Engineer: An arginine on one of the target's strands lies where the heavy and light chains of an antibody Fv both reach it. The target is an SRPBCC family protein from Actinomycetes.

Target sequence: MAVSSELSAEPEKVWARAIDPSGINDELRPLMRMTVPRGLPDFGLADPEPGNIGRSWLLLFGFLPFDYDDLNIVRLEPGRSFLERSSMLSMRLWEHERTLDPLGSDRCRLTDRVAWEPRLPLPGRLFRPLVRAIFKHRHRRLRRARYASNR

Starting Fv, numbered sequentially along each chain: VH: EVQLQQSGPGLVKPSQTLSLTCAISGDSITNDDAEWNWIRQSPSRGLEWLGRTFYNDKFINDYAVSVKSRITINPDTSKNQFSLQLNSVTPEDTAVYYCARAVGMTPRRRVLLELDVWGQGTMVTVSS VL: QAVVTQPASVSGSPGQSITISCTGTSSDVRRYYLISWYQQHPGKAPKLIIYEDSKRPSGISYRFSGSKSGNTASLTISGLQAEDEANYYCSSGGRLESFGGGTKVTVL

Here is the predicted structure of the unmutated complex.
Amino acid sequence: MAVSSELSAEPEKVWARAIDPSGINDELRPLMRMTVPRGLPDFGLADPEPGNIGRSWLLLFGFLPFDYDDLNIVRLEPGRSFLERSSMLSMRLWEHERTLDPLGSDRCRLTDRVAWEPRLPLPGRLFRPLVRAIFKHRHRRLRRARYASNR
Amino acid sequence: EVQLQQSGPGLVKPSQTLSLTCAISGDSITNDDAEWNWIRQSPSRGLEWLGRTFYNDKFINDYAVSVKSRITINPDTSKNQFSLQLNSVTPEDTAVYYCARAVGMTPRRRVLLELDVWGQGTMVTVSS
Amino acid sequence: QAVVTQPASVSGSPGQSITISCTGTSSDVRRYYLISWYQQHPGKAPKLIIYEDSKRPSGISYRFSGSKSGNTASLTISGLQAEDEANYYCSSGGRLESFGGGTKVTVL
Repeated sequence: MAVSSELSAEPEKVWARAIDPSGINDELRPLMRMTVPRGLPDFGLADPEPGNIGRSWLLLFGFLPFDYDDLNIVRLEPGRSFLERSSMLSMRLWEHERTLDPLGSDRCRLTDRVAWEPRLPLPGRLFRPLVRAIFKHRHRRLRRARYASNR
Repeated sequence: EVQLQQSGPGLVKPSQTLSLTCAISGDSITNDDAEWNWIRQSPSRGLEWLGRTFYNDKFINDYAVSVKSRITINPDTSKNQFSLQLNSVTPEDTAVYYCARAVGMTPRRRVLLELDVWGQGTMVTVSS
Repeated sequence: QAVVTQPASVSGSPGQSITISCTGTSSDVRRYYLISWYQQHPGKAPKLIIYEDSKRPSGISYRFSGSKSGNTASLTISGLQAEDEANYYCSSGGRLESFGGGTKVTVL
């Protein structure tokens, strides 16, 4: 499943926001919030390593825990894409690729591709409308966001 | 069972437009789990990815920076095919051109796509 | 510019094992990429034989194995056969799909 948007903003500024916890949570507002993984090592490197990042909790409406994401980054092209292969309470496998394609100095395309396998023995396609709605909401907020240098 | 059949002229004069077509059988160009790519191969540059088209509520195109100003990829749903146009060609564009499908590897159609099916290749020579 | 490099050629006798290297021009292969390997016989299109560093597509012989250690990925062909004589390409597999220069395998 994929959702894509063209954005009228500098690719570098879009990328910086798209991988930043505060930018990601702005996409999710007001539906939910993801916590920053507890015990995160000195991850302030300008060039992060792929690997297990840690557990991020999902909070309904910003306060009610309902799921978690054991974040694991398996590929990262700085400024261009990342691929997450994680486990969640609800999902045995959660895959998410976010890709940024420059279209010019002030234009880019951001594409989210997702795949999942539920822990319960249910067809994954039953979750498709919910997952699609969440990512359509995230993209609606991405298109409305202002990409200032300090956001 | 998925096959890609290429067609188009093998000789193009400098400054003209190179035009190739890739016909898809065993799959649909609107398959939202697949991306449709053009790659070329020359003795001097080896394998070089040129661009892709894929369907996500509408067709989206991505092009390599090296050819972005000259390339167009056109999907055609009625014929289940996609074409390559490369404008203002020079002898450096002489290569074997391939179309290829990218899909997530089975069994679960992962997000990460691999070039699993290739067309037969078309040798295109740019010469006067 | 190429993200990965390969030797120009490798040769071996029937029944031997050979290894083809794919080395990142920086630390990118270790940190950022999953490596795919393609086999190409003369006059034919490339064929995917290894993806995600070490996984084989359905229908690919177990004689082909892939690994990655540090900044170098490796394709090993065990039990070398005449039909293994071909060109082999590694690819970084990212959005900017970057192929190595290729390695010609000769079976003596």

Analyst: That arginine is the target's Arg113, which forms a salt bridge with heavy Glu35. Nothing here is measured in a lab: the structures are predicted, and each effect is judged by a model's score for the interface. The best design so far is the template for each mutant.

Engineer: What does heavy T30N/V111T do? Thr30 has no steady contact, while Val111 in CDR-H3 sits against the target's Leu83, Glu95, Glu97, Arg113, Val114 and Ala115, its backbone hydrogen-bonded to Glu95.

Analyst: It is a far poorer predicted binder, and the model cannot place it reliably. Threonine has valine's shape, so burying its hydroxyl may be the cost, though T30N could contribute.

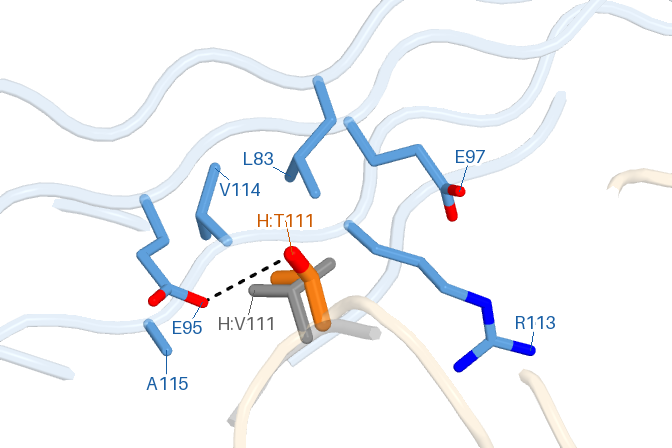
Heavy V111T near target Leu83, Glu95 and Arg113, with the old side chain gray, the new one orange and target residues blue. Here and below, any dashes link polar atoms that lie close in one sampled model; the text follows the consensus of the predictions, so the two can differ.

Engineer: And heavy F54W/P107F? Phe54 in CDR-H2 grazes the target's Arg113, and Pro107 in CDR-H3 makes no lasting contact.

Analyst: This mutant is superior by the score and becomes the template. Trp54 lies against the target's Thr111 and Arg113, while Phe107 finds no partner. The broader ring plausibly covers the strand better, but the mutations are not separated.

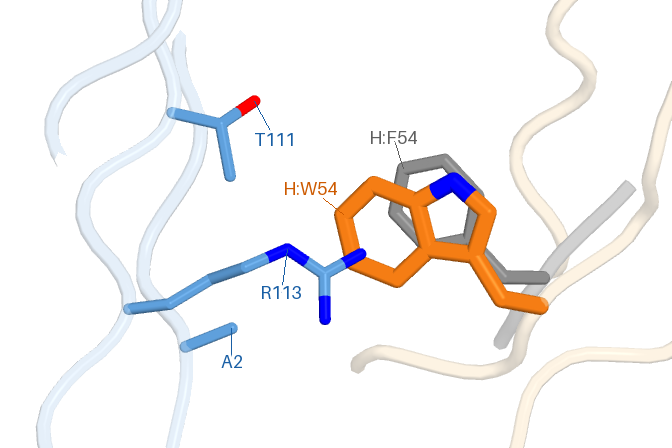
Heavy F54W with target Ala2, Thr111 and Arg113.

Engineer: In CDR-L3, light Arg95 touches the target's Thr99 and sits near the like-charged Arg113, and light Leu96 touches Arg80. What about R95Y/L96A?

Analyst: The result is a poorer predicted binder. Tyr95 gains hydrogen bonds to the target's Glu77 and Asp101, but Ala96 loses contact, and heavy Arg110 loses a salt bridge to Glu117. Those losses may outweigh the gains.

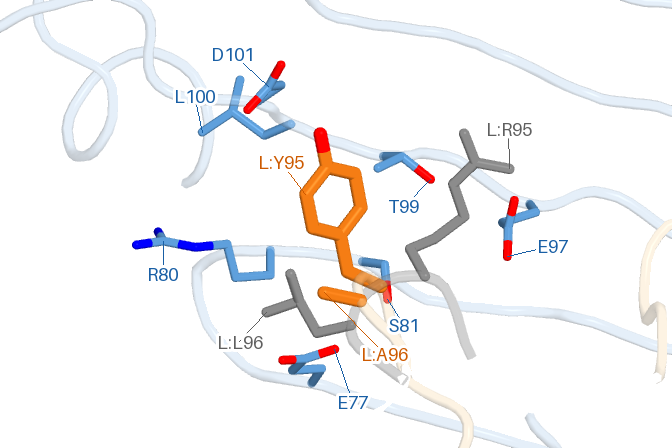
Light R95Y/L96A with target Glu77, Arg80, Thr99 and Asp101.

Engineer: Light L34H/R95E reverses the charge near the target's Arg113 and Thr99, and replaces a CDR-L1 leucine that just brushes Val74.

Analyst: By the score it is far inferior, with no dependable binding arrangement. Glu95 might suit Arg113, but the target's Glu77 and Glu97 are also nearby and could repel it. His34 may be responsible too.

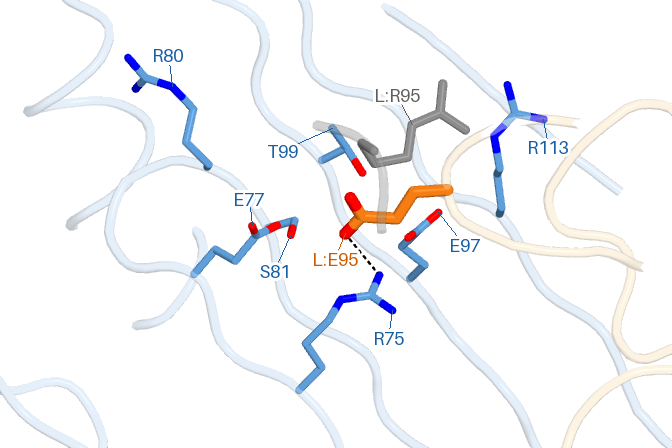
Light R95E with target Glu77, Glu97, Thr99 and Arg113.

Engineer: How does heavy W54E/R110N fare? Trp54 covers the target's Thr111 and Arg113, and Arg110 pairs with Glu117.

Analyst: It is inferior by the score. The Fv shifts, leaving Glu54 skimming the target's Met1 and Ala2, and Asn110 against Trp116 and Gly124. Heavy Glu35 also loses its bridge to Arg113, so the ring and the charge may have helped hold the original position.

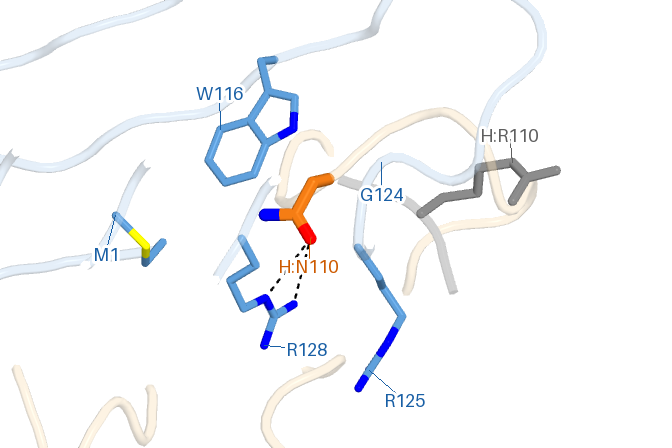
Heavy R110N, with the old binder laid onto the new pose, near target Trp116, Gly124 and Arg128.

Engineer: What about light L34F alone, where the leucine only brushes the target's Val74?

Analyst: That gives a better predicted binder, and it is carried forward. Phe34 rests on the target's Val74 and Arg75, probably because the ring spans a gap that leucine leaves. Light Tyr33 gains a hydrogen bond to Glu77 and heavy Asp57 a salt bridge to Lys136, although some other polar contacts lapse.

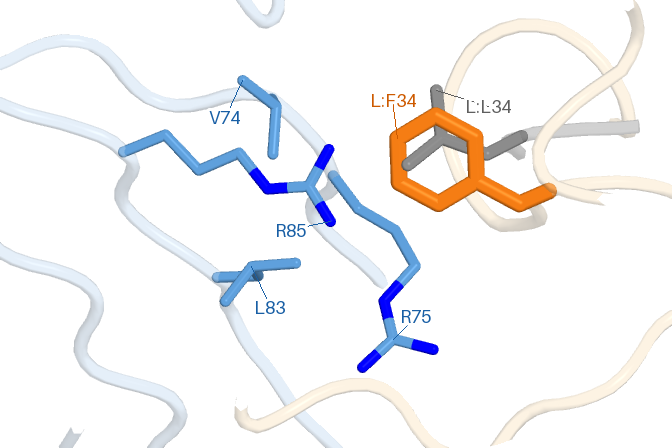
Light L34F with target Val74, Arg75, Leu83 and Arg85.

Engineer: In heavy N56A/D116V, Asn56 touches the target's Ala2, and Asp116 has no stable contact.

Analyst: The mutant is superior by the score, so both mutations join the template. Ala56 still touches Ala2, and Val116 stays clear of the target. In CDR-H1, heavy Asp32 gains a salt bridge to the target's Arg132, and heavy Asp33 engages Arg128 and the Met1 backbone. The benefit may be indirect, through how the loops settle.

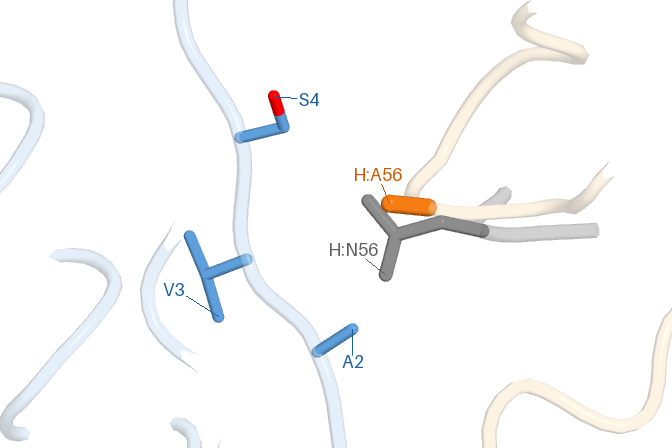
Heavy N56A with target Ala2, Val3 and Ser4.

Engineer: Heavy D57Y/V111E changes the partner of the target's Lys136 and the valine lodged between Glu95, Glu97 and Arg113. What follows?

Analyst: A far poorer predicted binder, in a shifted position. Tyr57 touches Lys136 without a salt bridge, and Glu111 holds no steady contact. The target's glutamates probably repel it, and the lost bridge may add to the damage.

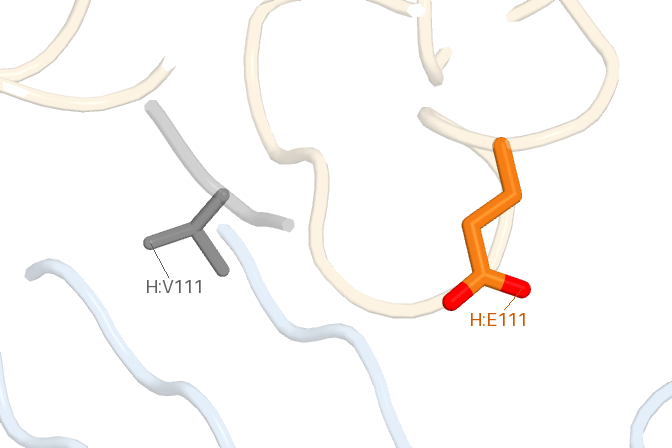
Heavy V111E, with the old binder laid onto the new pose and no target residue close enough to draw.

Engineer: Take heavy V111I with light Y33E. The valine occupies that same niche, and Tyr33 grazes the target's Arg75.

Analyst: This one is far inferior by the score. Ile111 keeps the backbone bond to Glu95 and reaches Leu83 and His96, but leaves Ala115. Glu33 sits beside the target's Glu77. Charge repulsion or an altered fit at heavy 111 could explain it.

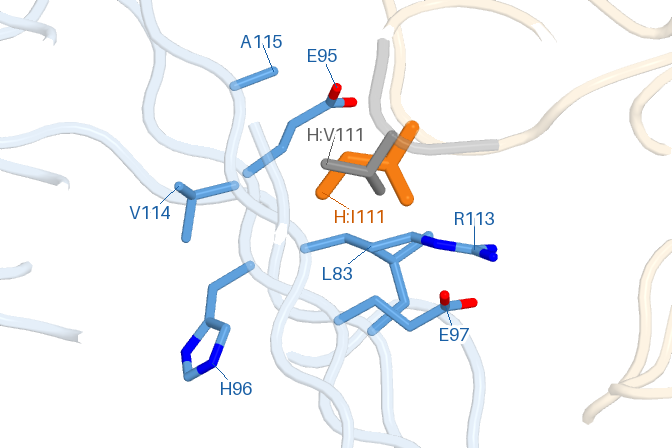
Heavy V111I with target Leu83, Glu95, His96, Glu97 and Arg113.

Engineer: Heavy W54F with light F34L restores the starting residues. Trp54 now touches the target's Ser4 and Thr111, and Phe34 touches Arg75.

Analyst: Reverting them makes a poorer predicted binder. Phe54 keeps Thr111 but loses Ser4, while Leu34 touches Val74 and Arg75. This fits a preference for the larger side chains, without showing each one's share.

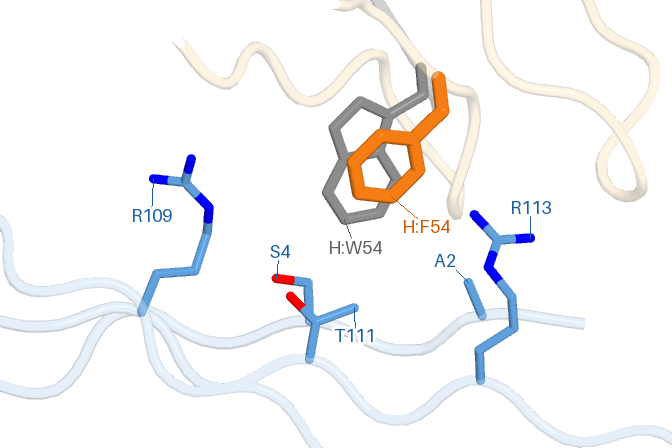
Heavy W54F with target Ser4, Thr111 and Arg113.

Engineer: And light R30G/G94P, where neither original residue holds a steady contact?

Analyst: It comes out superior by the score and is the new template. Gly30 just grazes the target's Arg75, Pro94 has no partner, and light Tyr33 settles against Glu77. The contacts explain little, though proline may stiffen CDR-L3.

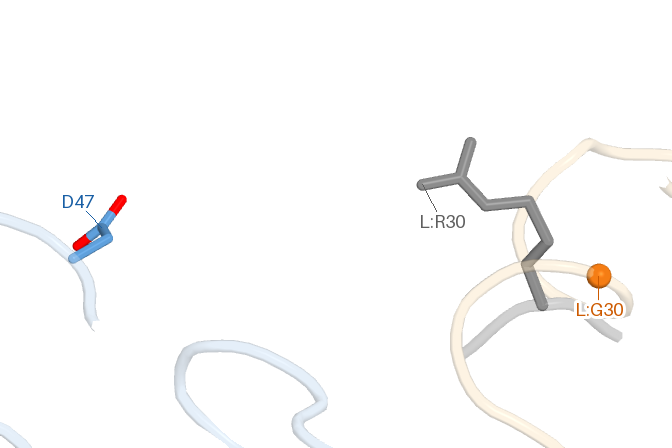
Light R30G with target Asp47.

Engineer: What of light Y32H/R95F? Tyr32 lies across the target's Leu76, Glu77 and Pro78, and Arg95 is near Arg113.

Analyst: The score ranks it inferior. His32 hydrogen-bonds to the Leu76 backbone but no longer lies against that residue, and Phe95 touches Ser81 and Thr99. The smaller ring may cover the patch less well, and removing the like charge again fails to rescue the mutant.

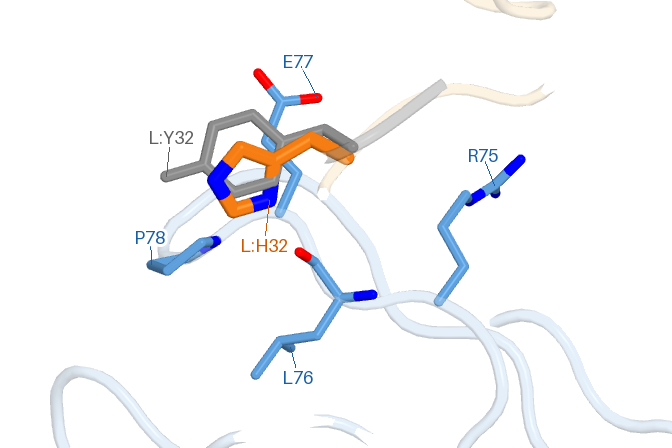
Light Y32H with target Arg75, Leu76, Glu77 and Pro78.

Engineer: Consider heavy D32F/V111L. Asp32 bridges the target's Arg128 and Arg132 and hydrogen-bonds to Ala2 and Arg113, while Val111 sits in its niche by Glu95.

Analyst: It is a much poorer predicted binder. Phe32 merely leans on Met1 and Arg128, and heavy Asp33 loses its bonds too. Leu111 keeps the Glu95 backbone bond but leaves Glu97. The broken polar network is a likely cause, though the leucine may contribute.

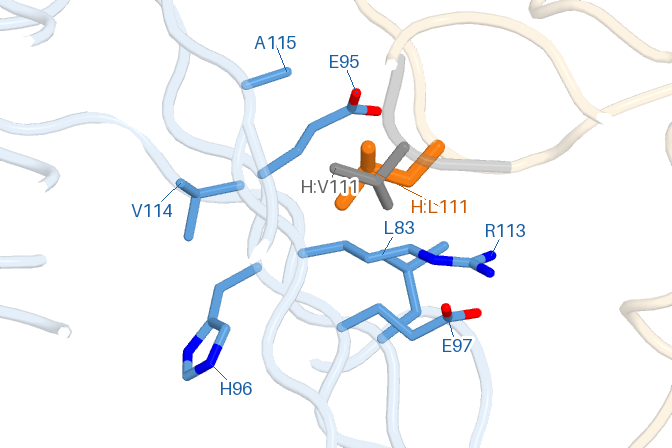
Heavy V111L with target Leu83, Glu95, Glu97 and Arg113.

Engineer: In light R31S/K55I, Arg31 skims the target's Arg75, and Lys55 is near the like-charged Arg85.

Analyst: The score is essentially unchanged, and the template stays. Ser31 still skims Arg75, and Ile55 has no steady contact. These peripheral charges appear to matter little.

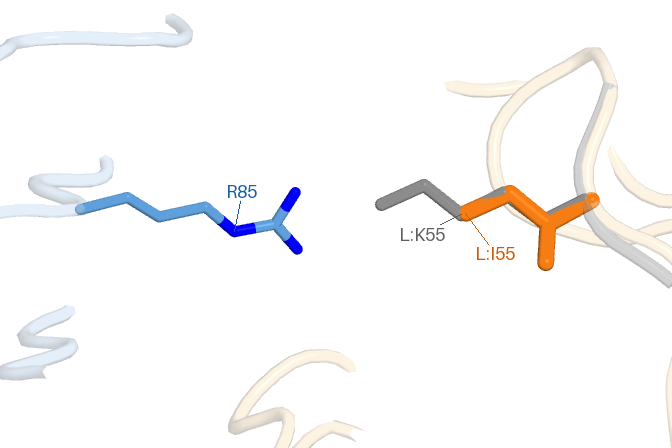
Light K55I with target Arg85.

Engineer: Light Y32T/F34R replaces the rings lying on the target's stretch from Arg75 to Pro78. How does it compare?

Analyst: It is inferior by the score. Thr32 keeps only Glu77, and Arg34 touches Arg75, putting positive charges together. Lost aromatic coverage is a plausible reason.

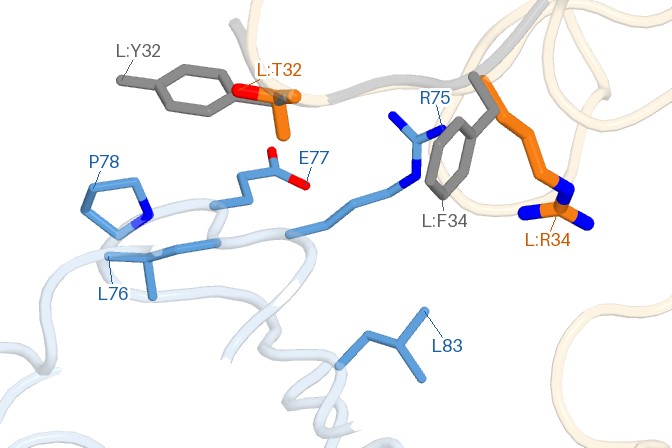
Light Y32T/F34R with target Arg75, Leu76, Glu77 and Pro78.

Engineer: And heavy W54F/V111F? Trp54 touches the target's Ser4 and Thr111, and Val111 nestles among Glu95, Glu97 and Arg113 through Ala115.

Analyst: The pair yields a poorer predicted binder. Phe54 loses Ser4, and Phe111 touches only Glu95, without the backbone bond. The ring probably cannot seat where valine does.

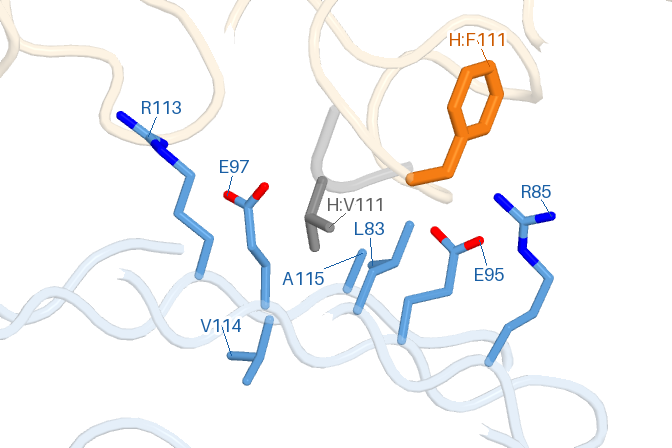
Heavy V111F with target Leu83, Glu95, Glu97 and Arg113.

Engineer: Which design is best overall, and what does this target want?

Analyst: The best carries heavy F54W/N56A/P107F/D116V and light R30G/L34F/G94P. It is a far better predicted binder than the start, with a confidently modelled interface.

Its sequence: VH: EVQLQQSGPGLVKPSQTLSLTCAISGDSITNDDAEWNWIRQSPSRGLEWLGRTWYADKFINDYAVSVKSRITINPDTSKNQFSLQLNSVTPEDTAVYYCARAVGMTFRRRVLLELVVWGQGTMVTVSS VL: QAVVTQPASVSGSPGQSITISCTGTSSDVGRYYFISWYQQHPGKAPKLIIYEDSKRPSGISYRFSGSKSGNTASLTISGLQAEDEANYYCSSGPRLESFGGGTKVTVL

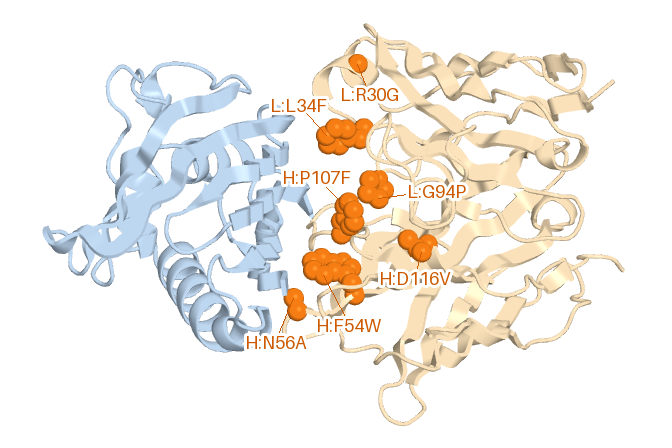
The whole final complex, with the target pale blue, the binder pale orange and side chains that differ from the start as orange spheres.

Analyst: The predictions favor a compact, nonpolar valine at heavy 111, its backbone bonded to the target's Glu95. Every mutant replacing it is inferior, although each carries another mutation.

Around it, they favor acidic heavy residues facing the target's basic ones: Asp32 and Asp33 toward Arg128, Asp32 also toward Arg132, Glu35 toward Arg113, Asp57 toward Lys136 and Asp62 toward Arg109. Heavy Arg110 pairs with the target's Glu95, and light Glu52 with Arg85.

Broad rings suit the flanks, with heavy Trp54 over the target's Ser4 and Thr111, and light Tyr32, Tyr33 and Phe34 along Arg75 to Pro78. Light Phe34 is the only gain shown in isolation.

The predictions argue against shrinking those rings, disrupting the CDR-H1 salt bridges, or placing acids beside the target's Glu77, Glu95 and Glu97. Nor does every like charge need removing, since no mutant replacing light Arg95 or Lys55 improves the score.